Substitutions in a nanobody against a MazF family transcriptional regulator

The surface that the nanobody covered on its target, a MazF family transcriptional regulator, consisted of strands, a stretch of helix, a loop and the N-terminal tail. It displayed proline, leucine, isoleucine and aromatic side chains, interspersed with threonines. Every structure here was computed rather than measured, so each effect on binding is a prediction.

Target sequence: MNFMQISYKQGDIIFVPYPYTDLTQTKKRPVIIISKNQINKENYIVAKITSVIRNDEFSFVLHEKDLDTKLNKPSEVRTNEIFTIHKTLVIKKFARLTKSVLKELTTKIQDNISTE

Starting nanobody: QVQLVEYGGGSVQAGGYLRLSCVASGSISRFFYMGWYRQAPGKERELVASIYGPSYTNYADSVKGRFTISRDNAKNTVYLQMNSLKPEDTAVYYCAAATPDDLSYFYWGQGTQVTVSS

Structure prediction before any mutation:
């Protein structure tokens, strides 16, 4: 089913509604589109972005030079927190990763799930 | 199983108003997201208005200031108040909903026709 909607692209950082465990925290959350443009029909595959910097093996820390827009807070992509969303859930686009950083991010995610 | 049924469609002259409702029933404990979509002949389906969480809302630019979405969680019902209707609002209006644990899968109603004549 096709939707009359702005088509967002791989590497776009978007805001989406996000249900927290207790459902009293219904704030929007930044996520990054990691799925290829050709496979984005009704859904996007996204990775969670958080301002809680853990610096663990799943952290992909974002710097101002990595984006086309200034960050309000230090942020990281959680390379192990991947989910799908319906494309019409996107509230707005916030930023876009540079091409080189997007490649680094997607390589990191692939490494997390490649065959051992 | 989950069913969504839309009510309140019909024909109205430009400048008029309609109120749509969508009643959800079935074996689902709650929806996180509920929305109204519309599809005109020969066009793609588009988001009109959505409501998520306790009362956060989002609107298409073409309806801001004219349409209002609301919900009654006790009745599992979402509403769309449509004011200052224009011929370009003519479409089949669909209710959609998603549970908090799968935001990629929508339950859909069968739709209700809204026709706005000049």
């Amino acid at each position: 089913m096709n939707f009359m909607q702005i088509s967002y692209k791989q590497g776009d950082i978007i805001f989406v509604p996000y249900p927290y465990t207790d459902l009293t925290q219904t704030k929007k959350r930044p996520v990054i589109i990691i799925s290829k443009n050709q496979i984005n029909k009704e859904n996007y595959i996204v990775a969670k972005i958080t301002s809680v910097i853990r610096n663990d093996e799943f952290s992909f820390v974002l710097h101002e030079k990595d984006l086309d827009t200034k960050l309000n807070k230090p942020s990281e992509v959680r390379t192990n927190e991947i989910f799908t969303i319906h494309k019409t859930l996107v509230i707005k686009k916030f930023a876009r990763l540079t091409k080189s950083v997007l490649k680094e991010l997607t390589t990191k995610i692939q490494d997390n799930i490649s065959t051992e | 199983q989950v069913q969504l049924v839309e009510y309140g469609g019909g024909s109205v002259q430009a400048g008029g108003y309609l109120r749509l409702s969508c009643v959800a029933s079935g074996s689902i404990s709650r929806f996180f997201y509920m929305g109204w979509y519309r599809q005109a002949p020969g066009k793609e389906r588009e988001l009109v208005a959505s409501i998520y969480g306790p009362s956060y809302t989002n609107y298409a630019d073409s309806v801001k200031g004219r349409f209002t979405i609301s919900r009654d969680n006790a009745k599992n019902t979402v509403y769309l108040q449509m004011n200052s209707l224009k011929p370009e609002d003519t479409a089949v209006y669909y209710c959609a909903a998603a549970t908090p644990d799968d935001l990629s899968y929508f339950y859909w109603g069968q739709g209700t026709q809204v026709t706005v004549s000049s």

In the starting model, CDR1 laid Phe32 across target Pro17, Tyr18, Pro19 and Thr26, with Arg30 against target Leu23 and Tyr33 against target Leu89. In CDR2, Tyr52 met target Pro17 and Tyr56 met target Thr26. CDR3 ran along the target strand from Thr84 to His86, while the framework held the target's tail and Thr88. This design was the first incumbent, the best so far, on which each step was built.

Step 1. The binder with Tyr52 to Val, Ser104 to Tyr and Phe106 to Ile was predicted to be a far weaker hit than the incumbent. Ser104 had hydrogen bonded to target Thr84, and the aromatic rings had covered target Pro17, His86 and Leu89. The variant could not be placed reliably, so crowding by the new tyrosine and loss of ring surface were only possible explanations.

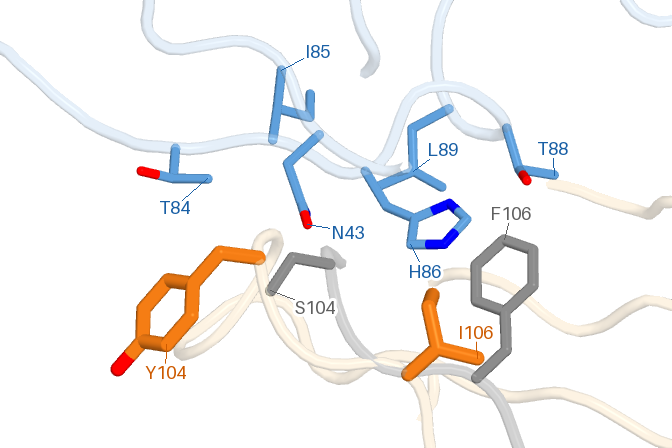
Ser104 to Tyr and Phe106 to Ile, with old side chains gray, new ones orange, and target residues including Thr84, His86 and Leu89 blue. Throughout, dashed lines are the polar contacts of just the one model drawn; some don't hold up in repeat predictions, and the text doesn't count them.

Step 2. Relative to the incumbent, Tyr52 to Trp, Leu103 to Trp and Ser104 to Met made the modelled interaction much weaker. Leu103 had touched target Pro19 and Leu89, its backbone bonded to that of target His86. No dependable binding mode emerged, perhaps because larger side chains did not fit where CDR3 hugged the strand.

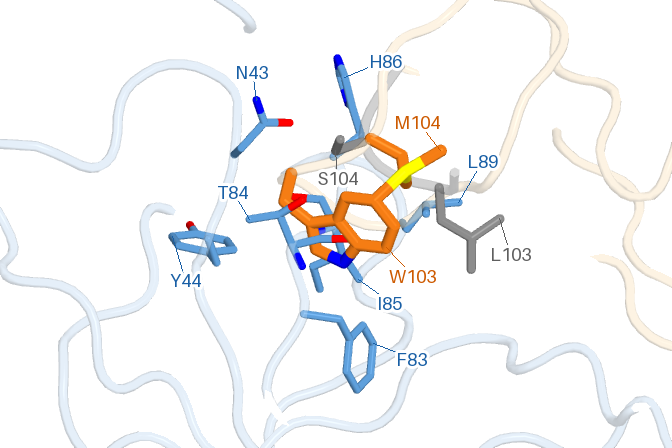
Leu103 to Trp and Ser104 to Met, laid onto the earlier pose, near target Phe83 through His86.

Step 3. For the variant with Tyr33 to Ile and Ser104 to Thr, computed affinity was far lower than the incumbent's. Its position on the target was uncertain. Isoleucine removed the ring beside target Leu89, and threonine, although it retained a hydroxyl, added a methyl that may have crowded target Thr84 and Ile85.

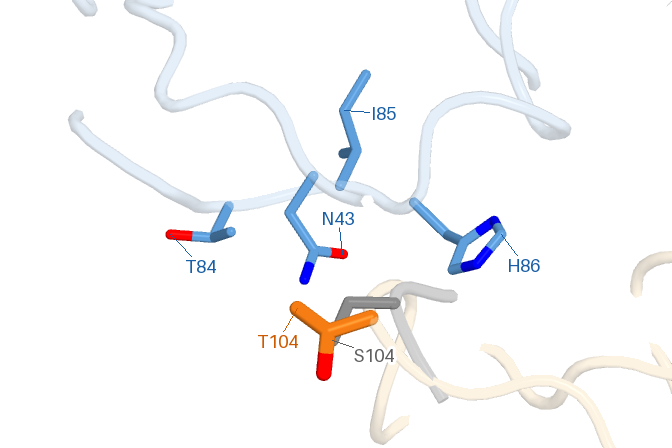
Ser104 to Thr beside target Asn43, Thr84, Ile85 and His86.

Step 4. With Gly53 to Arg and Tyr56 to Gln applied in CDR2, predicted binding was reduced. Arg53 reached target Leu23, and both new residues hydrogen bonded to target Thr26, where the tyrosine ring had rested. Elsewhere some packing was gained, but the hydrogen bonds from binder Tyr37 to target Thr88 and binder Ser104 to target Thr84 disappeared. The local gains may have cost a better fit overall.

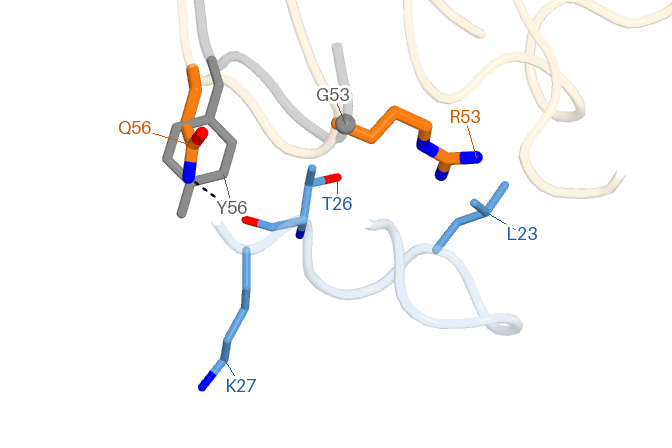
Gly53 to Arg and Tyr56 to Gln near target Leu23, Thr26 and Lys27.

Step 5. What happened to modelled binding with Arg30 to Ser and Thr99 to Asp was that it fell sharply. Thr99, in CDR3, had made no persistent contact, whereas Arg30 had leaned on target Leu23. Serine may have been too short to replace arginine's long carbon chain, but there was no trustworthy complex to check.

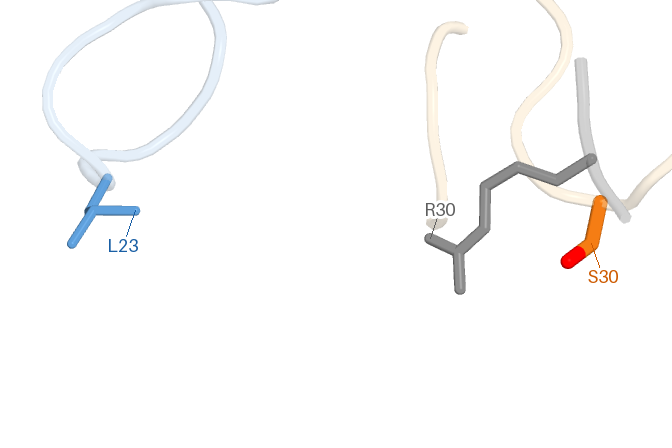
Arg30 to Ser beside target Leu23.

Step 6. The binder with Tyr33 to Phe and Pro54 to Val was predicted to be a stronger hit than the incumbent. Phe33 stayed against target Leu89, suggesting that the hydroxyl was dispensable. Val54 only grazed target Leu23 and Thr24, as proline had grazed target Thr26. Binder Tyr52 gained target Leu89, binder Tyr56 gained target Ile91, and binder Leu103 traded target Leu89 for Ile85. This hydrophobic repacking may have explained the gain, and both substitutions were carried forward.

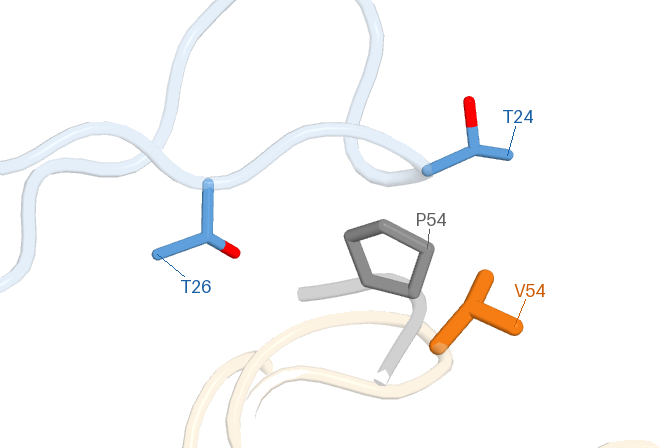
Pro54 to Val near target Thr24 and Thr26.

Step 7. Relative to the new incumbent, Leu103 to Val and Phe106 to Ala made the computed interaction far weaker. Leu103 had rested on target Ile85, and Phe106 on target His86 and Leu89. Shortening both probably removed too much nonpolar surface from CDR3, although the variant's contacts could not be determined.

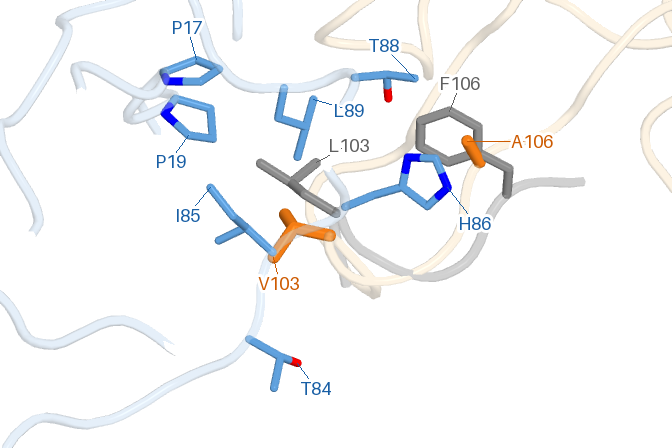
Leu103 to Val and Phe106 to Ala near target Ile85, His86 and Leu89.

Step 8. The variant with Phe33 to Ser and Gly53 to Ile had much lower predicted affinity, and no convincing bound arrangement. A small polar serine was presumably a poor partner for target Leu89. Gly53 had only brushed target Leu23 and Thr26, so a branched residue there may instead have disturbed the loop's shape.

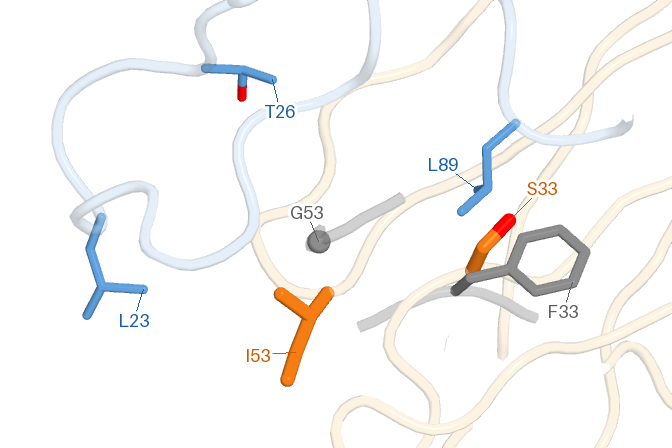
Phe33 to Ser and Gly53 to Ile near target Leu23, Thr26 and Leu89.

Step 9. With Tyr52 to Asn, Gly53 to Asp and Val54 to Thr applied, expected binding was greatly reduced. Tyr52 had bridged target Pro17 and Leu89, while the other two lay at the fringe. The model did not settle on a placement; a more polar, charged CDR2 plausibly suited this nonpolar patch poorly.

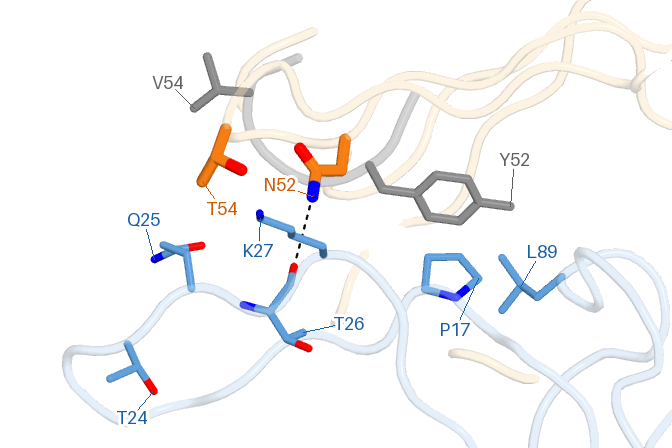
Tyr52 to Asn and Val54 to Thr near target Pro17, Thr24, Thr26 and Leu89.

Step 10. With Arg30 to Ser, Val54 to Pro and Tyr105 to Lys, modelled binding went down steeply, leaving the complex ill defined. Proline restored the starting residue, and Tyr105 in CDR3 had lacked any stable contact. As in step 5, removing arginine from target Leu23 was a possible cause, again not isolated.

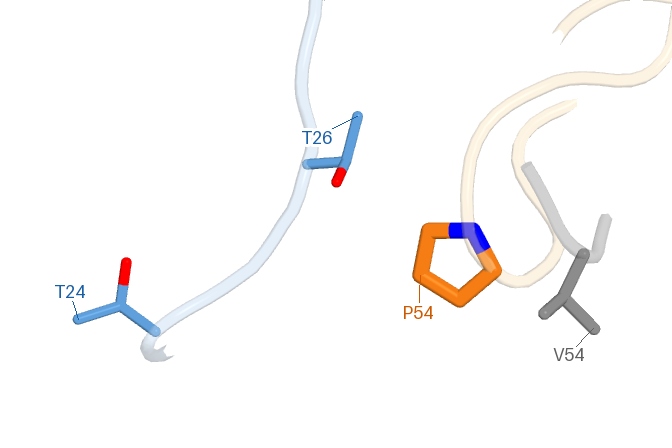
Val54 to Pro near target Thr24 and Thr26.

Step 11. The binder with Phe32 to Met and Ser104 to Leu was computed to be a far weaker hit, with no reliable orientation. Flexible methionine may have been a poor replacement for a flat ring over target Pro17, Tyr18 and Pro19. Leucine brought bulk to the serine's niche among target Asn43, Thr84 and Ile85, and had no hydroxyl for hydrogen bonding.

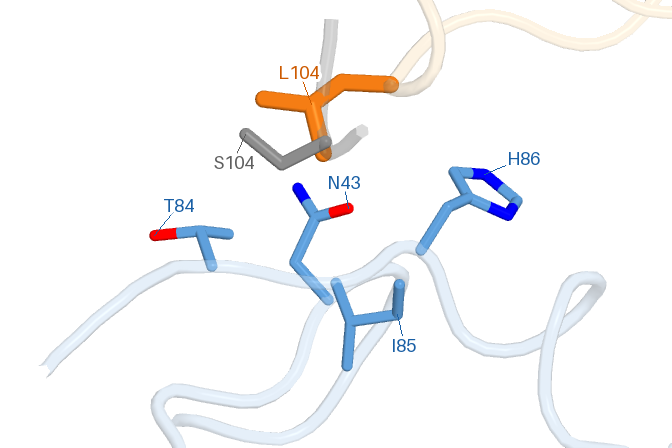
Ser104 to Leu among target Asn43, Thr84, Ile85 and His86.

Step 12. Relative to the incumbent, Phe32 to Leu and Leu103 to Pro made the predicted interaction much weaker. The new contacts were unresolved. Leucine gave up the aromatic face on the target's prolines, while proline, rigid and lacking an amide hydrogen, could have disrupted the backbone pairing with target His86.

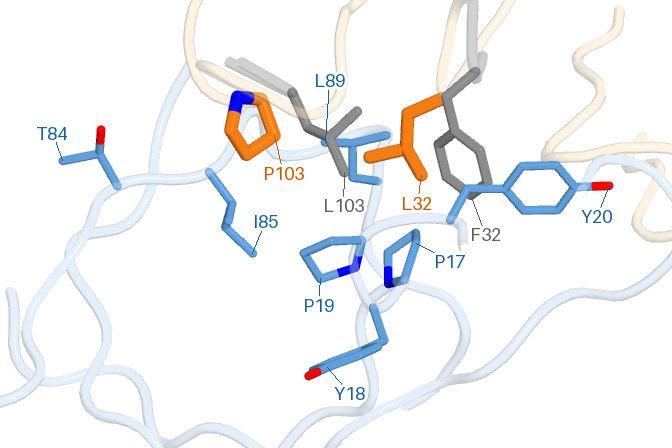
Phe32 to Leu and Leu103 to Pro near target Pro17, Pro19 and Ile85.

Step 13. For the variant with Tyr56 to Gly and Ser104 to Pro, computed affinity was far lower, and no credible complex formed. Glycine deleted the side chain spanning target Thr26 and Ile91. Proline removed the hydroxyl beside target Thr84 and may also have bent CDR3.

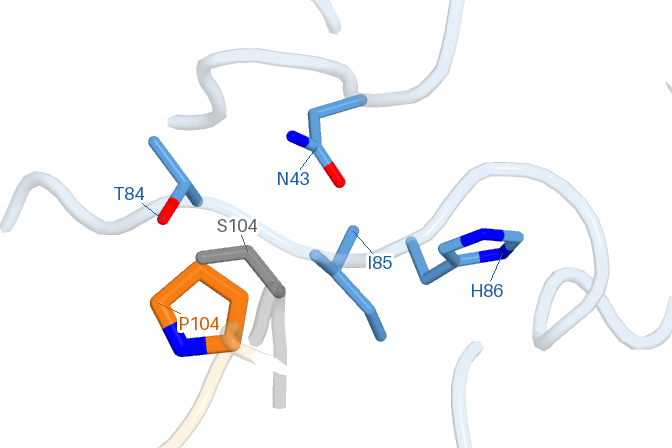
Ser104 to Pro, laid onto the earlier pose, near target Asn43, Thr84 and Ile85.

Step 14. With Phe32 to Trp and Gly53 to Ser applied, predicted binding was strongly reduced. The binder's placement became doubtful. Tryptophan may have been too large for the site between target Pro17, Pro19 and Thr26, or serine may have restricted a turn that glycine allowed.

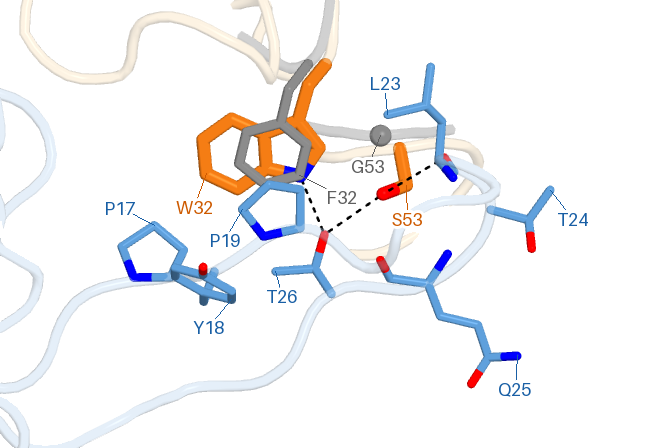
Phe32 to Trp and Gly53 to Ser near target Pro17, Pro19, Leu23 and Thr26.

Step 15. What happened with Phe32 to Leu, Leu103 to Ile and Phe106 to Leu was a large drop in modelled binding. The original residues had covered the target's prolines, Ile85, His86 and Leu89. All remained hydrophobic, which suggested that shape mattered too, but without a dependable structure the responsible position was unclear.

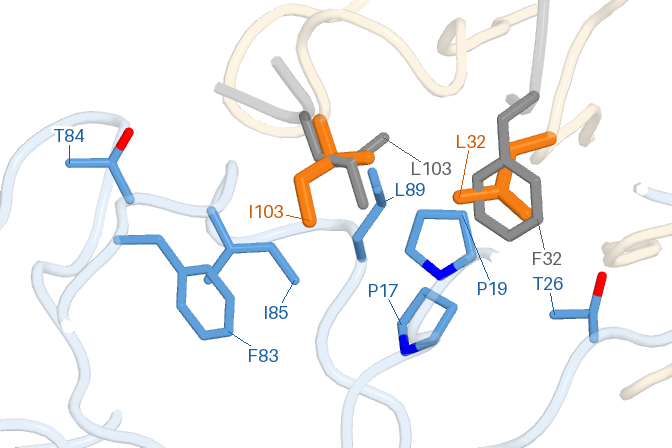
Leu103 to Ile and Phe32 to Leu near target Pro17, Pro19 and Ile85.

Step 16. The binder with Tyr56 to Phe, Asp102 to Asn and Phe106 to Leu was predicted to be a stronger hit than the incumbent. Phe56 kept target Thr26 and Ile91 and added target Lys28, whose carbon chain could suit a nonpolar ring. In CDR3, Asn102 lost aspartate's faint touch on target Thr84, and Leu106 kept target His86 but released Leu89. Binder Arg45 also lost a backbone hydrogen bond to target Asn2, so the contacts explained the gain only partly. All three substitutions were retained, making Leu106 a less likely culprit in step 15.

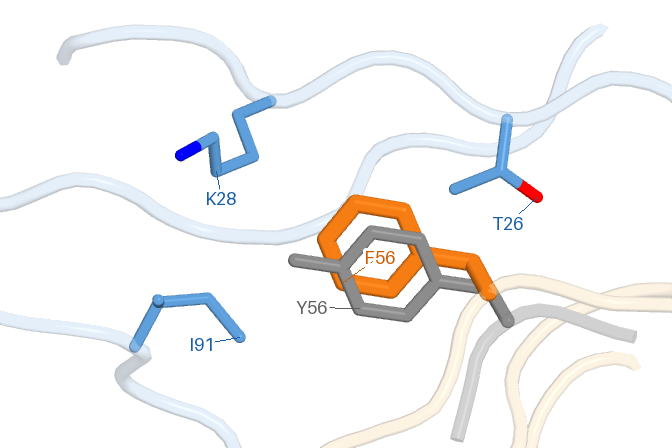
Tyr56 to Phe beside target Thr26, Lys28 and Ile91.

Step 17. Relative to this incumbent, Asn58 to Ile and Tyr105 to Leu made the computed interaction stronger. Asn58, in CDR2, had scarcely reached target Ile91, whereas isoleucine sat against it, a plausible hydrophobic gain. Leu105, like the tyrosine, made no lasting contact, though an indirect contribution remained possible. Binder Arg45 recovered its bond to target Asn2, and binder Tyr52 gained a backbone hydrogen bond to target Thr26. Both substitutions joined the incumbent.

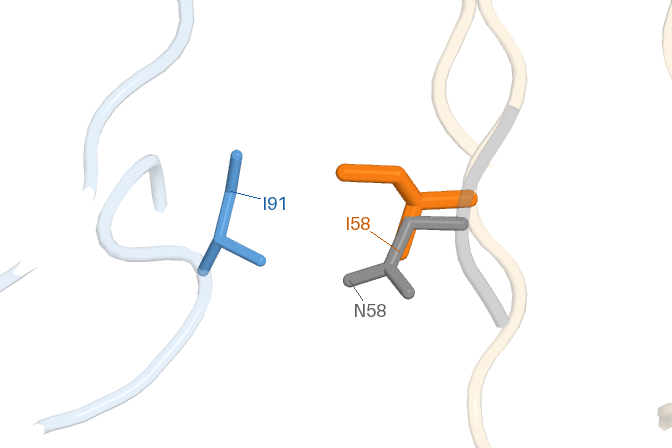
Asn58 to Ile beside target Ile91.

Step 18. The variant with Val54 to Ala, Phe56 to Thr and Pro100 to Glu had far lower predicted affinity than the incumbent. Ala54 lost target Thr24, on which valine had by then settled, and Thr56 lost target Thr26, Lys28 and Ile91. Glu100 in CDR3 still met target Pro19, but placed a charge by that nonpolar ring. The binder shifted and its framework contacts rearranged, possibly because CDR2 had lost much of its hold.

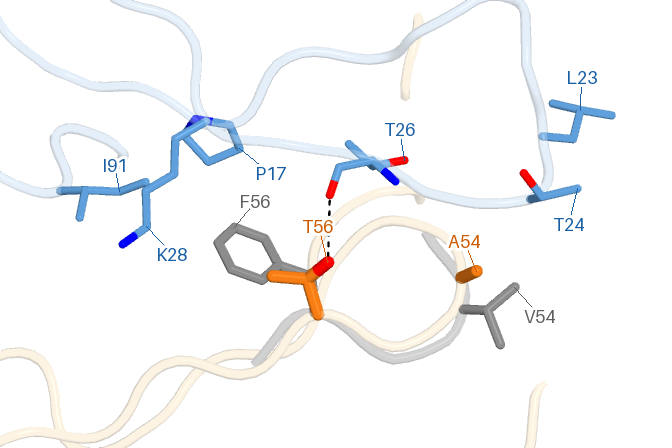
Phe56 to Thr and Val54 to Ala near target Thr24, Thr26, Lys28 and Ile91.

Step 19. With Arg30 to Asp and Leu103 to Val applied, expected binding was greatly reduced. Val103 preserved both the contact with target Ile85 and the backbone bond to target His86, while the short, charged Asp30 no longer held target Leu23. This pointed toward binder position 30, although valine, also present in step 7, could have contributed.

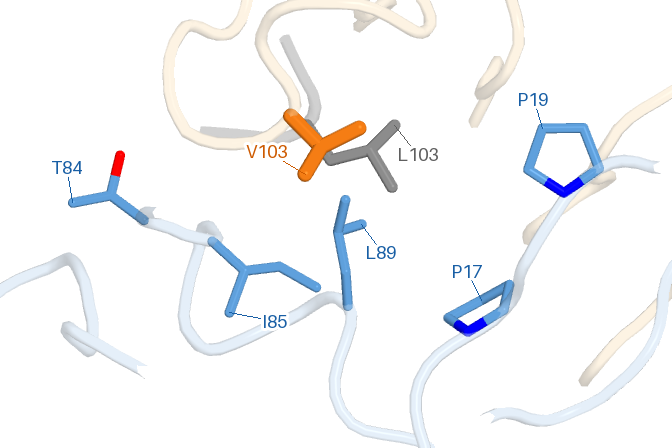
Leu103 to Val near target Pro19, Thr84, Ile85 and Leu89.

The best design was that of step 17, predicted to bind far better than the start. It carried Tyr33 to Phe, Pro54 to Val, Tyr56 to Phe, Asn58 to Ile, Asp102 to Asn, Tyr105 to Leu and Phe106 to Leu, and its interface was modelled with confidence.

Final nanobody: QVQLVEYGGGSVQAGGYLRLSCVASGSISRFFFMGWYRQAPGKERELVASIYGVSFTIYADSVKGRFTISRDNAKNTVYLQMNSLKPEDTAVYYCAAATPDNLSLLYWGQGTQVTVSS

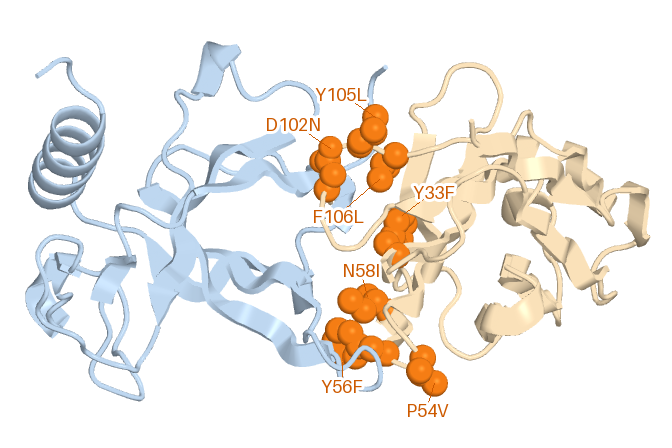
The final complex, with the target pale blue, the binder pale orange and the side chains that differ from the start as orange spheres.

Because substitutions always came in groups, the preferences at single positions were inferences. The predictions favored aromatic rings on the target's nonpolar center: binder Phe32 over target Pro17 through Pro19, binder Tyr52 between target Pro17 and Leu89, and binder Phe33 on target Leu89. They favored hydrophobic side chains along CDR2, with Val54 on target Thr24 and both Phe56 and Ile58 on target Ile91. In CDR3 they favored Leu103, its backbone paired with target His86, and a small Ser104 bonded to target Thr84, while position 106 accepted phenylalanine or leucine. Framework Tyr37, Glu44 through Leu47, and Trp108 covered the target's tail and Thr88 but were never varied. The predictions disfavored every variant that replaced binder Arg30, Phe32, Tyr52, Gly53, Leu103 or Ser104, even conservatively, and every one that removed the ring at binder position 33 or 56.